# Nanobody substitutions against Ureaplasma UPF0122 protein UU142

Target, UU142: MLNKNKRWYLIALYDIYQGLLTTKQCEYFNLHYFKDLSFSEIAELKEISKSAISDCLNKVCDQLLKYEQALLIYEKNKKRNDLYTLINDSELVKKLKDI

Starting nanobody (VHH), numbered sequentially rather than by an antibody scheme: QVQLVESGGGMVQPGGSLRLSCAASGFLIGNYFMSWVRRAPGKGPEWVSTILPFGGRKYYADSVKGRFTISRDNAKNTLYLQMNSLKPEDTALYYCARIEPSYYDDDDFDHWGQGTQVTVSS

In silico complex, binder last:
Amino acid sequence: MLNKNKRWYLIALYDIYQGLLTTKQCEYFNLHYFKDLSFSEIAELKEISKSAISDCLNKVCDQLLKYEQALLIYEKNKKRNDLYTLINDSELVKKLKDI
Amino acid sequence: QVQLVESGGGMVQPGGSLRLSCAASGFLIGNYFMSWVRRAPGKGPEWVSTILPFGGRKYYADSVKGRFTISRDNAKNTLYLQMNSLKPEDTALYYCARIEPSYYDDDDFDHWGQGTQVTVSS
């Protein structure tokens, strides 16, 4: 369960930052984290070494963490949501969430 | 102050359904990983389900997949667990829990409710 929390945190960051990753990085991330393929299964499917998959996914995870360290979109989403509770105008809040 | 209050537990026959609620205060549930965890008699905690912040992706333990549904209502600040096709092995004290994970630090549930008892027996 605790190991799943770190995995889920990476998925939350991926939902935010995947547009900054290459197509291949997204493909491997999707296969492992959403399709539940092991590194061995991906290696066989893509006809590459298991270490190449591991290196790629480790780099993706490091990149996602660095993007959040620099951009703070995950943390800023939480702060904006807190501030929206102070706004007593539901139409204004809807507009703010779209920008 | 952060509070989590579970409700909706009770006694039900095998095959029955229950809906658990967890009313949260002091924080917005949509900003956090929110989980259901259960503790059967004489056993340690068992993770049941988690809903992720913002987009609300949902995850389930294999033992409950297809039978249980986690959901939340951000306007009411309330987490739910719809439990269908209940089995005697689902008997447990069910807790609502908040997680603030960090990749660099050990993750743990940082707040728990008091729990609500679910008993499945004929």

Every structure and effect on binding described here was a computed prediction, plausible perhaps, but never measured.

## The CDR3 and CDR1 loops

The first design combined Glu100Tyr, Pro101Phe and Tyr104Trp in CDR3 and was predicted to impair binding severely. In the starting nanobody, Glu100 formed a salt bridge with target Lys78 while lying near the like-charged Glu75. Pro101 rested on target Tyr9, and Tyr104 grazed target Leu65. The variant could not be placed reliably, so the loss could not be traced to particular contacts. The starting nanobody remained the incumbent, the best design so far and the basis for the next.

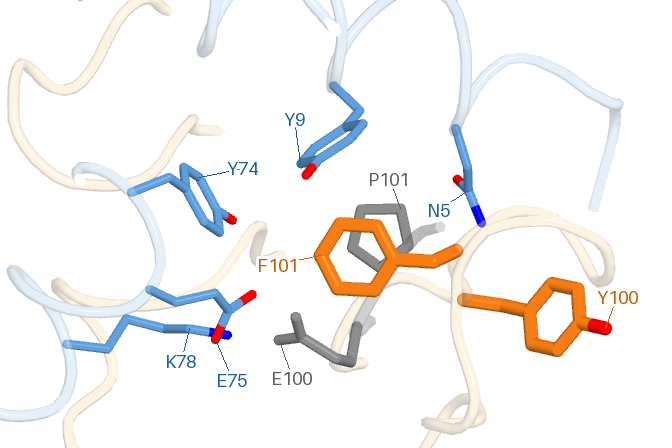
Pro101Phe and Glu100Tyr near target Tyr9, Glu75 and Lys78, with old side chains in gray, new ones in orange and target residues in blue. The close-ups each come from a single predicted structure, whose polar contacts are dashed; only those that persist from model to model count as bonds in the text.

Asn31Gln, alone in CDR1, gave a predicted loss. Asn31 had packed against target Lys78 and hydrogen-bonded to its backbone, as well as to target Asn81 and Asp82. Glutamine offered the same amide one methylene farther out, yet no dependable pose emerged. This suggested that the polar network needed asparagine's exact reach.

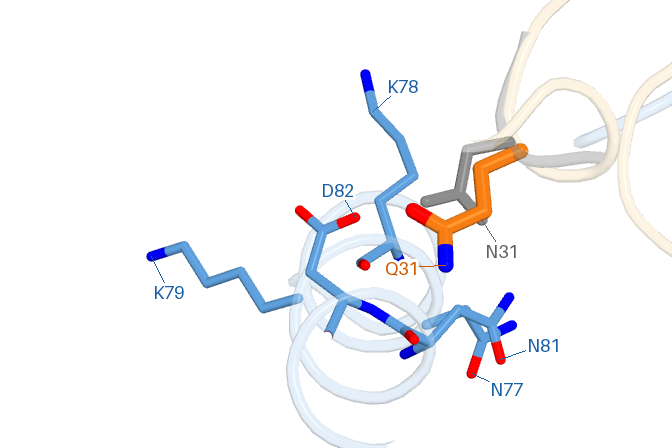
Asn31Gln beside target Lys78, Asn81 and Asp82, with the variant laid onto the earlier pose.

Pairing Asn31Gln with Tyr103Pro in CDR3 was also predicted to impair binding. Besides altering the CDR1 network, this design removed a ring that had lain against target Lys6, Tyr9, Leu10 and Leu65. Its pose was uncertain, and because Asn31Gln had been unfavorable alone, the proline's share was unclear.

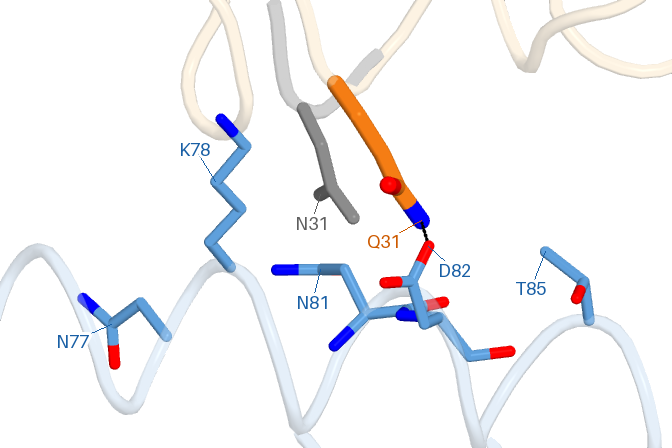
Asn31Gln with target Asn77, Lys78, Asn81, Asp82 and Thr85.

Leu28Lys in CDR1, with Pro101Trp and Tyr103Trp in CDR3, produced a large predicted loss. Leu28 had leaned on target Asn81 and Thr85, while Pro101 and Tyr103 both met target Tyr9. The tryptophans may have crowded that helix, but without a trustworthy pose their effect could not be separated from that of the new charge.

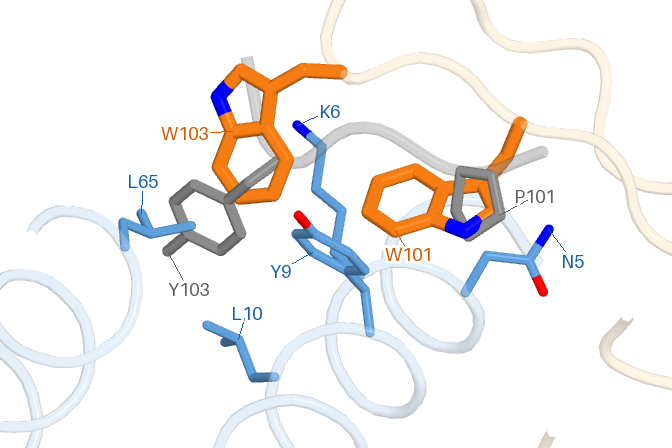
Tyr103Trp and Pro101Trp near target Lys6, Tyr9, Leu10 and Leu65.

## CDR2 and its neighboring loops

Gly55Ser in CDR2 and Tyr103Ser in CDR3 left predicted binding about the same. Ser55 brushed target Asp15, where glycine had made no steady contact. Ser103 kept only a light touch on target Tyr9 and Leu65, and binder Leu28 picked up packing against target Asp82. Tyr103's broad contact therefore appeared dispensable, although the other changes could have compensated. The incumbent stayed.

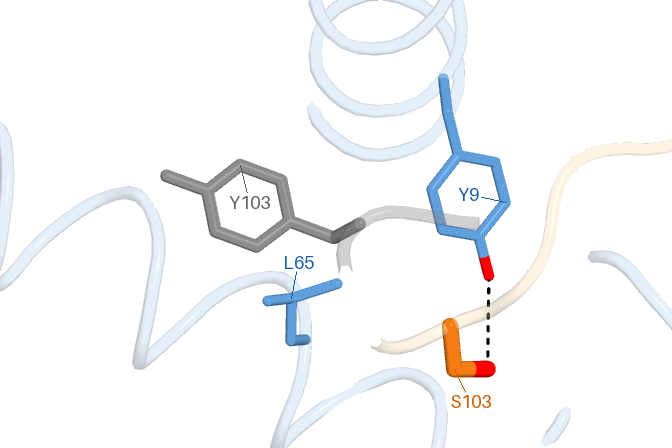
Tyr103Ser by target Tyr9 and Leu65, with the old binder laid onto the new pose.

The adjacent CDR2 substitutions Pro53Leu and Phe54Met likewise made little predicted difference. Pro53 had sat on target Tyr74, and Phe54 on target Tyr74, Asn77 and Lys78. In a shifted pose, Met54 packed against target Asp15 and Leu53 just reached it. CDR1 gave up Leu28's packing and Asn31's bond to the target Lys78 backbone, but gained packing on target Asn81 and a hydrogen bond to target Lys97. The exchange seemed roughly even, and neither substitution was kept.

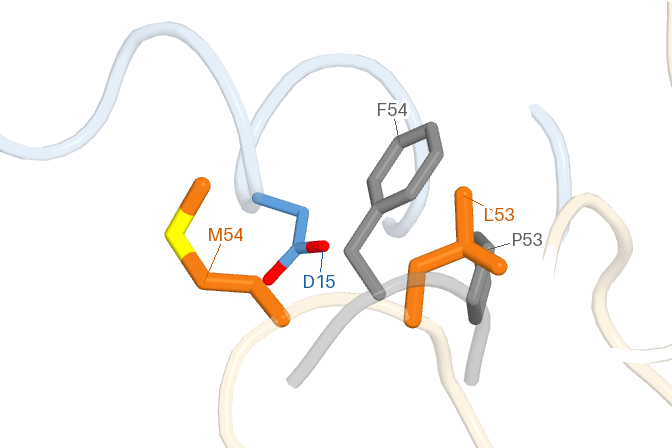
Phe54Met and Pro53Leu near target Asp15, with the old binder laid onto the new pose.

## The target's N-terminus and the helix facing CDR1

Leu28Thr in CDR1, with Tyr103Ser and Asp107Leu in CDR3, was predicted to improve binding. Thr28 traded leucine's packing on target Asn81 and Thr85 for a hydrogen bond to target Asp82, a plausible match for this polar patch. Ser103 only skimmed target Lys6. Whereas Asp107 had lacked a steady partner, Leu107 packed against target Asn5 and Lys6 and bonded to Asn5 through its backbone. This new hold near the N-terminus may have mattered, though no substitution was isolated. All three were carried forward in the new incumbent.

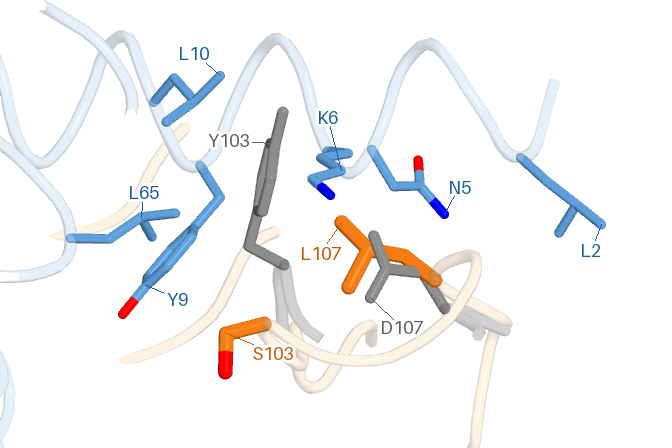
Tyr103Ser and Asp107Leu with target Asn5, Lys6, Tyr9 and Leu65.

A large predicted loss followed from Asn31Asp in CDR1 and Ile99Tyr in CDR3. Asn31 had still held its network with target Lys78, Asn81 and Asp82, and Ile99 had touched target Asn5. No reliable pose was found. Charged aspartate cannot donate side-chain hydrogen bonds and might have been repelled by target Asp82, but the bulkier Tyr99 could also have contributed.

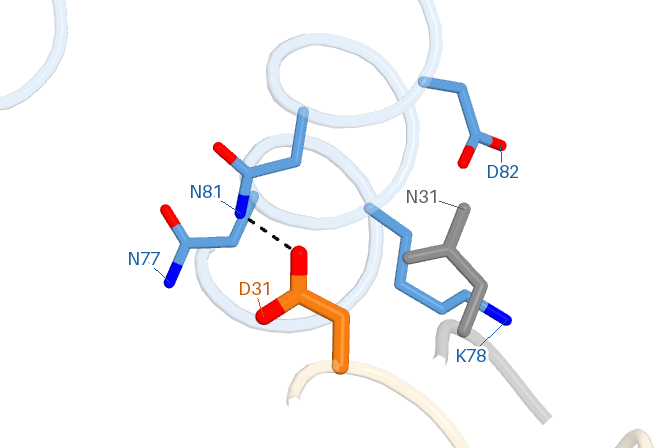
Asn31Asp facing target Asn77, Lys78, Asn81 and Asp82.

Asn31Phe, together with Tyr104Asn and Asp108Tyr in CDR3, was predicted to impair binding. Phe31 lay against target Asn77, Lys78 and Asn81 but made none of asparagine's hydrogen bonds, and nearby binder Thr28 rearranged its own. Asn104 lightly met target Asn3 and Lys6, where tyrosine had no steady contact, while Tyr108 lost aspartate's contact with target Leu2. Packing at position 31 seemed a poor replacement for polar bonds, although the three effects were entangled.

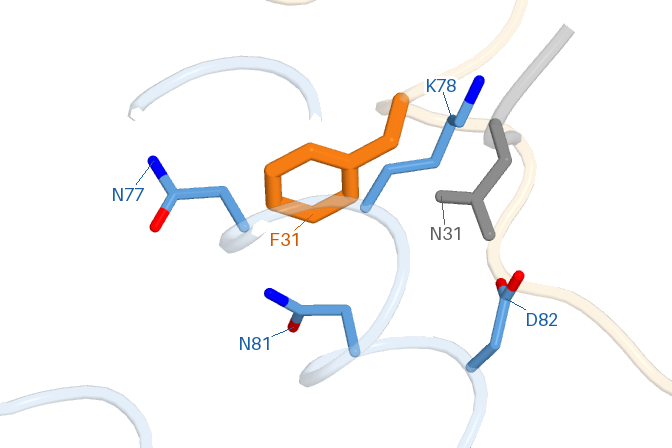
Asn31Phe against target Asn77, Lys78, Asn81 and Asp82.

Glu100Asn and Tyr104Asp, both in CDR3, brought a predicted gain and entered the incumbent. Neither old side chain had a steady target contact by this stage. Asn100 made none either, but the backbone of Asp104 bonded to target Asn3. Binder Ile99 moved from target Asn5 to Trp8, Asp106 reached target Asn3, Thr28 met target Asn81, and Pro101 left target Tyr9. The benefit probably came from how the loop settled, since contacts of the new side chains did not explain it.

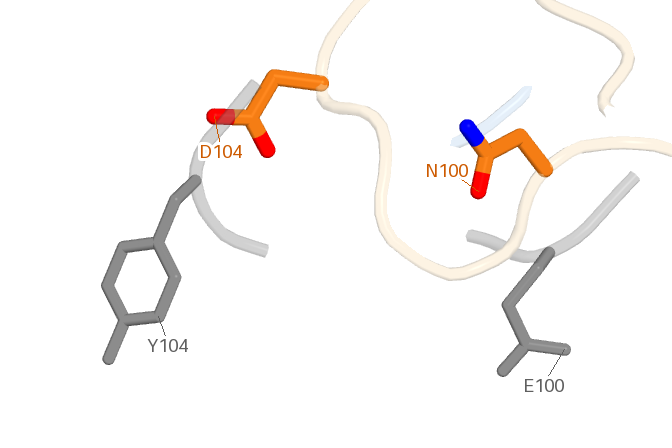
Tyr104Asp and Glu100Asn, with the old binder laid onto the new pose and no target residue close enough to draw.

Leu107Ile, a lone CDR3 substitution, was predicted to impair binding sharply. In the incumbent, Leu107 packed against target Lys4 and Trp8 and kept its backbone bond to target Asn5. Ile107 retained only a faint touch on Asn5, and binder Asp106 lost its packing on target Asn3. The two side chains are isomers, so shape was the likely cause: isoleucine branches next to the backbone and may have kept the loop from seating.

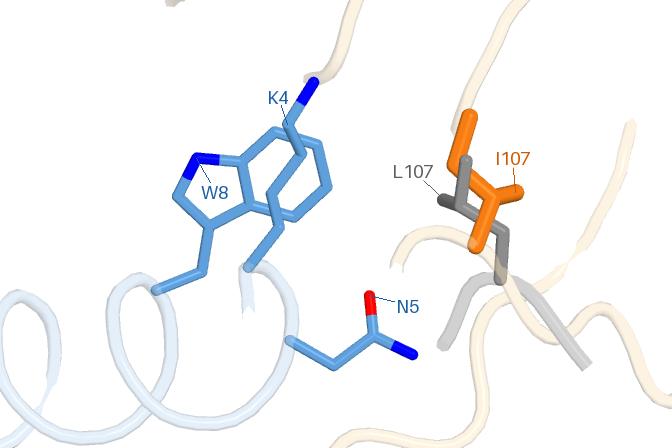
Leu107Ile beside target Lys4, Asn5 and Trp8.

## The helical face under CDR2 and its surroundings

Leu52Phe in CDR2 yielded a predicted gain. Leucine had reached only target Trp8, whereas phenylalanine also covered Ile11 and Ala12 on the same helix. The larger ring presumably buried more of this hydrophobic patch, outweighing lost packing between binder Trp47 and target Lys4 and between binder Arg57 and target Asp15. This design became the incumbent.

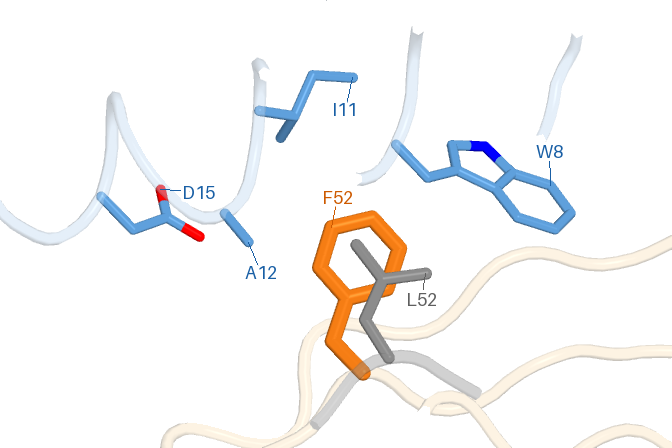
Leu52Phe with target Trp8, Ile11, Ala12 and Asp15.

Combining Asn31Val in CDR1 with Ser103Tyr and Asp104His in CDR3 led to a large predicted loss. Val31 touched target Lys78 and Asn81 without asparagine's hydrogen bonds, His104 lost the backbone bond to target Asn3, and binder Thr28 lost its bond to target Asp82. Tyr103 regained its packing on target Lys6, Tyr9, Leu10 and Leu65, but this apparently did not make up for the missing polar contacts.

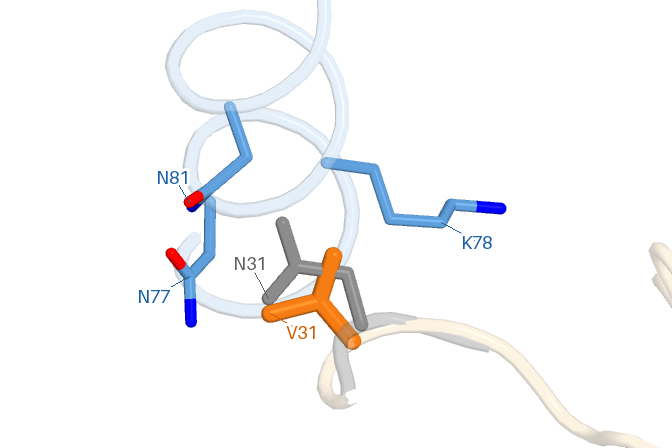
Asn31Val near target Asn77, Lys78 and Asn81, with the old binder laid onto the new pose.

Phe54Tyr and Tyr59Phe in CDR2, plus Asp104Ser in CDR3, were predicted to impair binding greatly. Tyr54 hydrogen-bonded to target Asn81 instead of packing on target Tyr74, Asn77 and Lys78. Phe59 extended its contact from target Trp8 to Ile11 and Phe34. The backbone bond at position 104 switched from target Asn3 to Asn5, and binder Asp105 and Asp106 lost their bonds to target Asn5 and Lys4. Either the lost ring packing or the rearranged CDR3 could have been responsible.

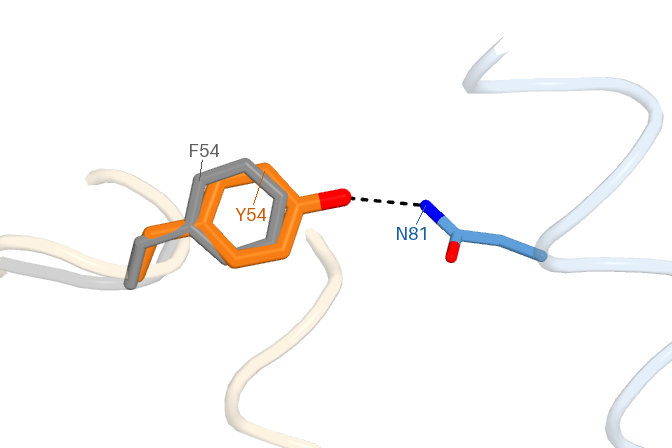
Phe54Tyr by target Asn81, with the old binder laid onto the new pose.

With Phe54Glu and Arg57Leu in CDR2, the predicted loss was again large. Arg57 had formed a salt bridge with target Asp15 and lain along target Ile11 and Phe34. Leucine could not supply that charge, and glutamate replaced the ring beside target Tyr74 with an acid. Both were plausible costs, but the variant had no credible pose to inspect.

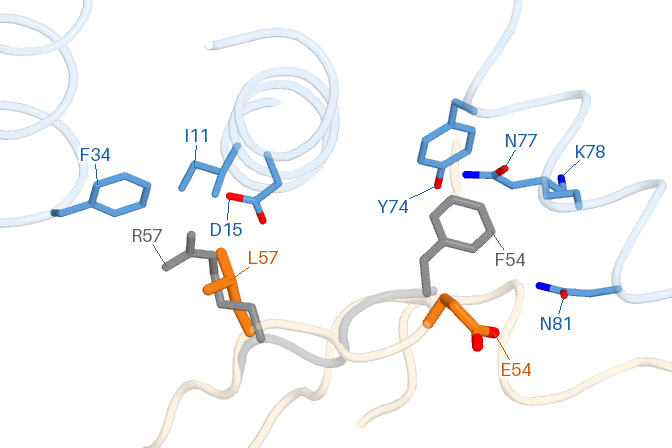
Phe54Glu and Arg57Leu near target Asp15, Phe34, Tyr74 and Lys78, with the variant laid onto the earlier pose.

Phe54His by itself was predicted to impair binding. His54 kept the packing on target Tyr74, Asn77 and Lys78 and added a hydrogen bond to target Asn81. Elsewhere, binder Thr28 and Asp106 lost packing on target Asn81 and Lys4, respectively. Position 54 seemed to prefer a nonpolar side chain to an extra hydrogen bond, consistent with the tolerated methionine and the unfavorable designs carrying tyrosine or glutamate.

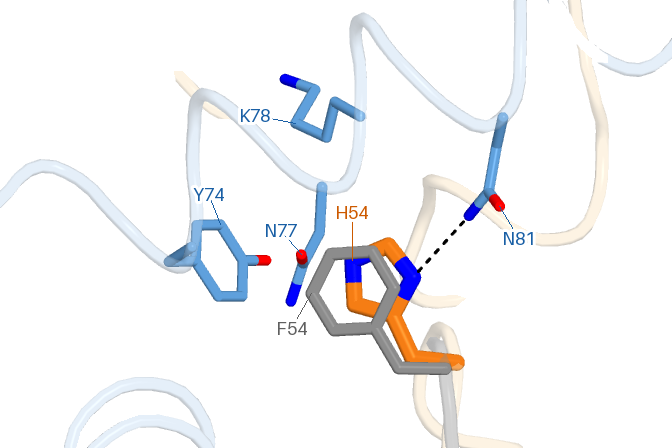
Phe54His with target Tyr74, Asn77, Lys78 and Asn81.

## The whole interface

The best design overall was the one that added Leu52Phe to Leu28Thr, Glu100Asn, Tyr103Ser, Tyr104Asp and Asp107Leu. It showed a large predicted gain over the start, with a confidently modelled interface.

Final sequence: QVQLVESGGGMVQPGGSLRLSCAASGFTIGNYFMSWVRRAPGKGPEWVSTIFPFGGRKYYADSVKGRFTISRDNAKNTLYLQMNSLKPEDTALYYCARINPSSDDDLDFDHWGQGTQVTVSS

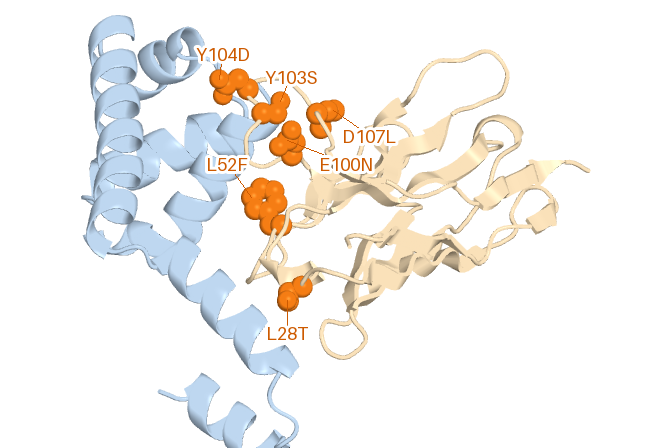
The final complex, with the target in pale blue, the binder in pale orange and side chains that differ from the start as orange spheres.

In CDR1, the predictions favored small polar side chains against target Lys78, Asn81 and Asp82: threonine at 28 and especially asparagine at 31. In CDR2, they favored phenylalanine at 52 over target Trp8, Ile11 and Ala12, a nonpolar residue such as phenylalanine at 54, and retaining Arg57 opposite target Asp15. Target Trp8 was the hydrophobic center, also surrounded by binder Phe33, Trp47, Thr50, Tyr59, Ile99 and Leu107. In CDR3, they favored leucine at 107 and a loop held to target Asn3, Lys4 and Asn5 by hydrogen bonds involving the backbone.

Single substitutions argued against a longer amide at binder position 31, histidine at 54 and isoleucine at 107. Combined designs argued, less directly, against other replacements of Asn31 and against adding bulky aromatics to CDR3.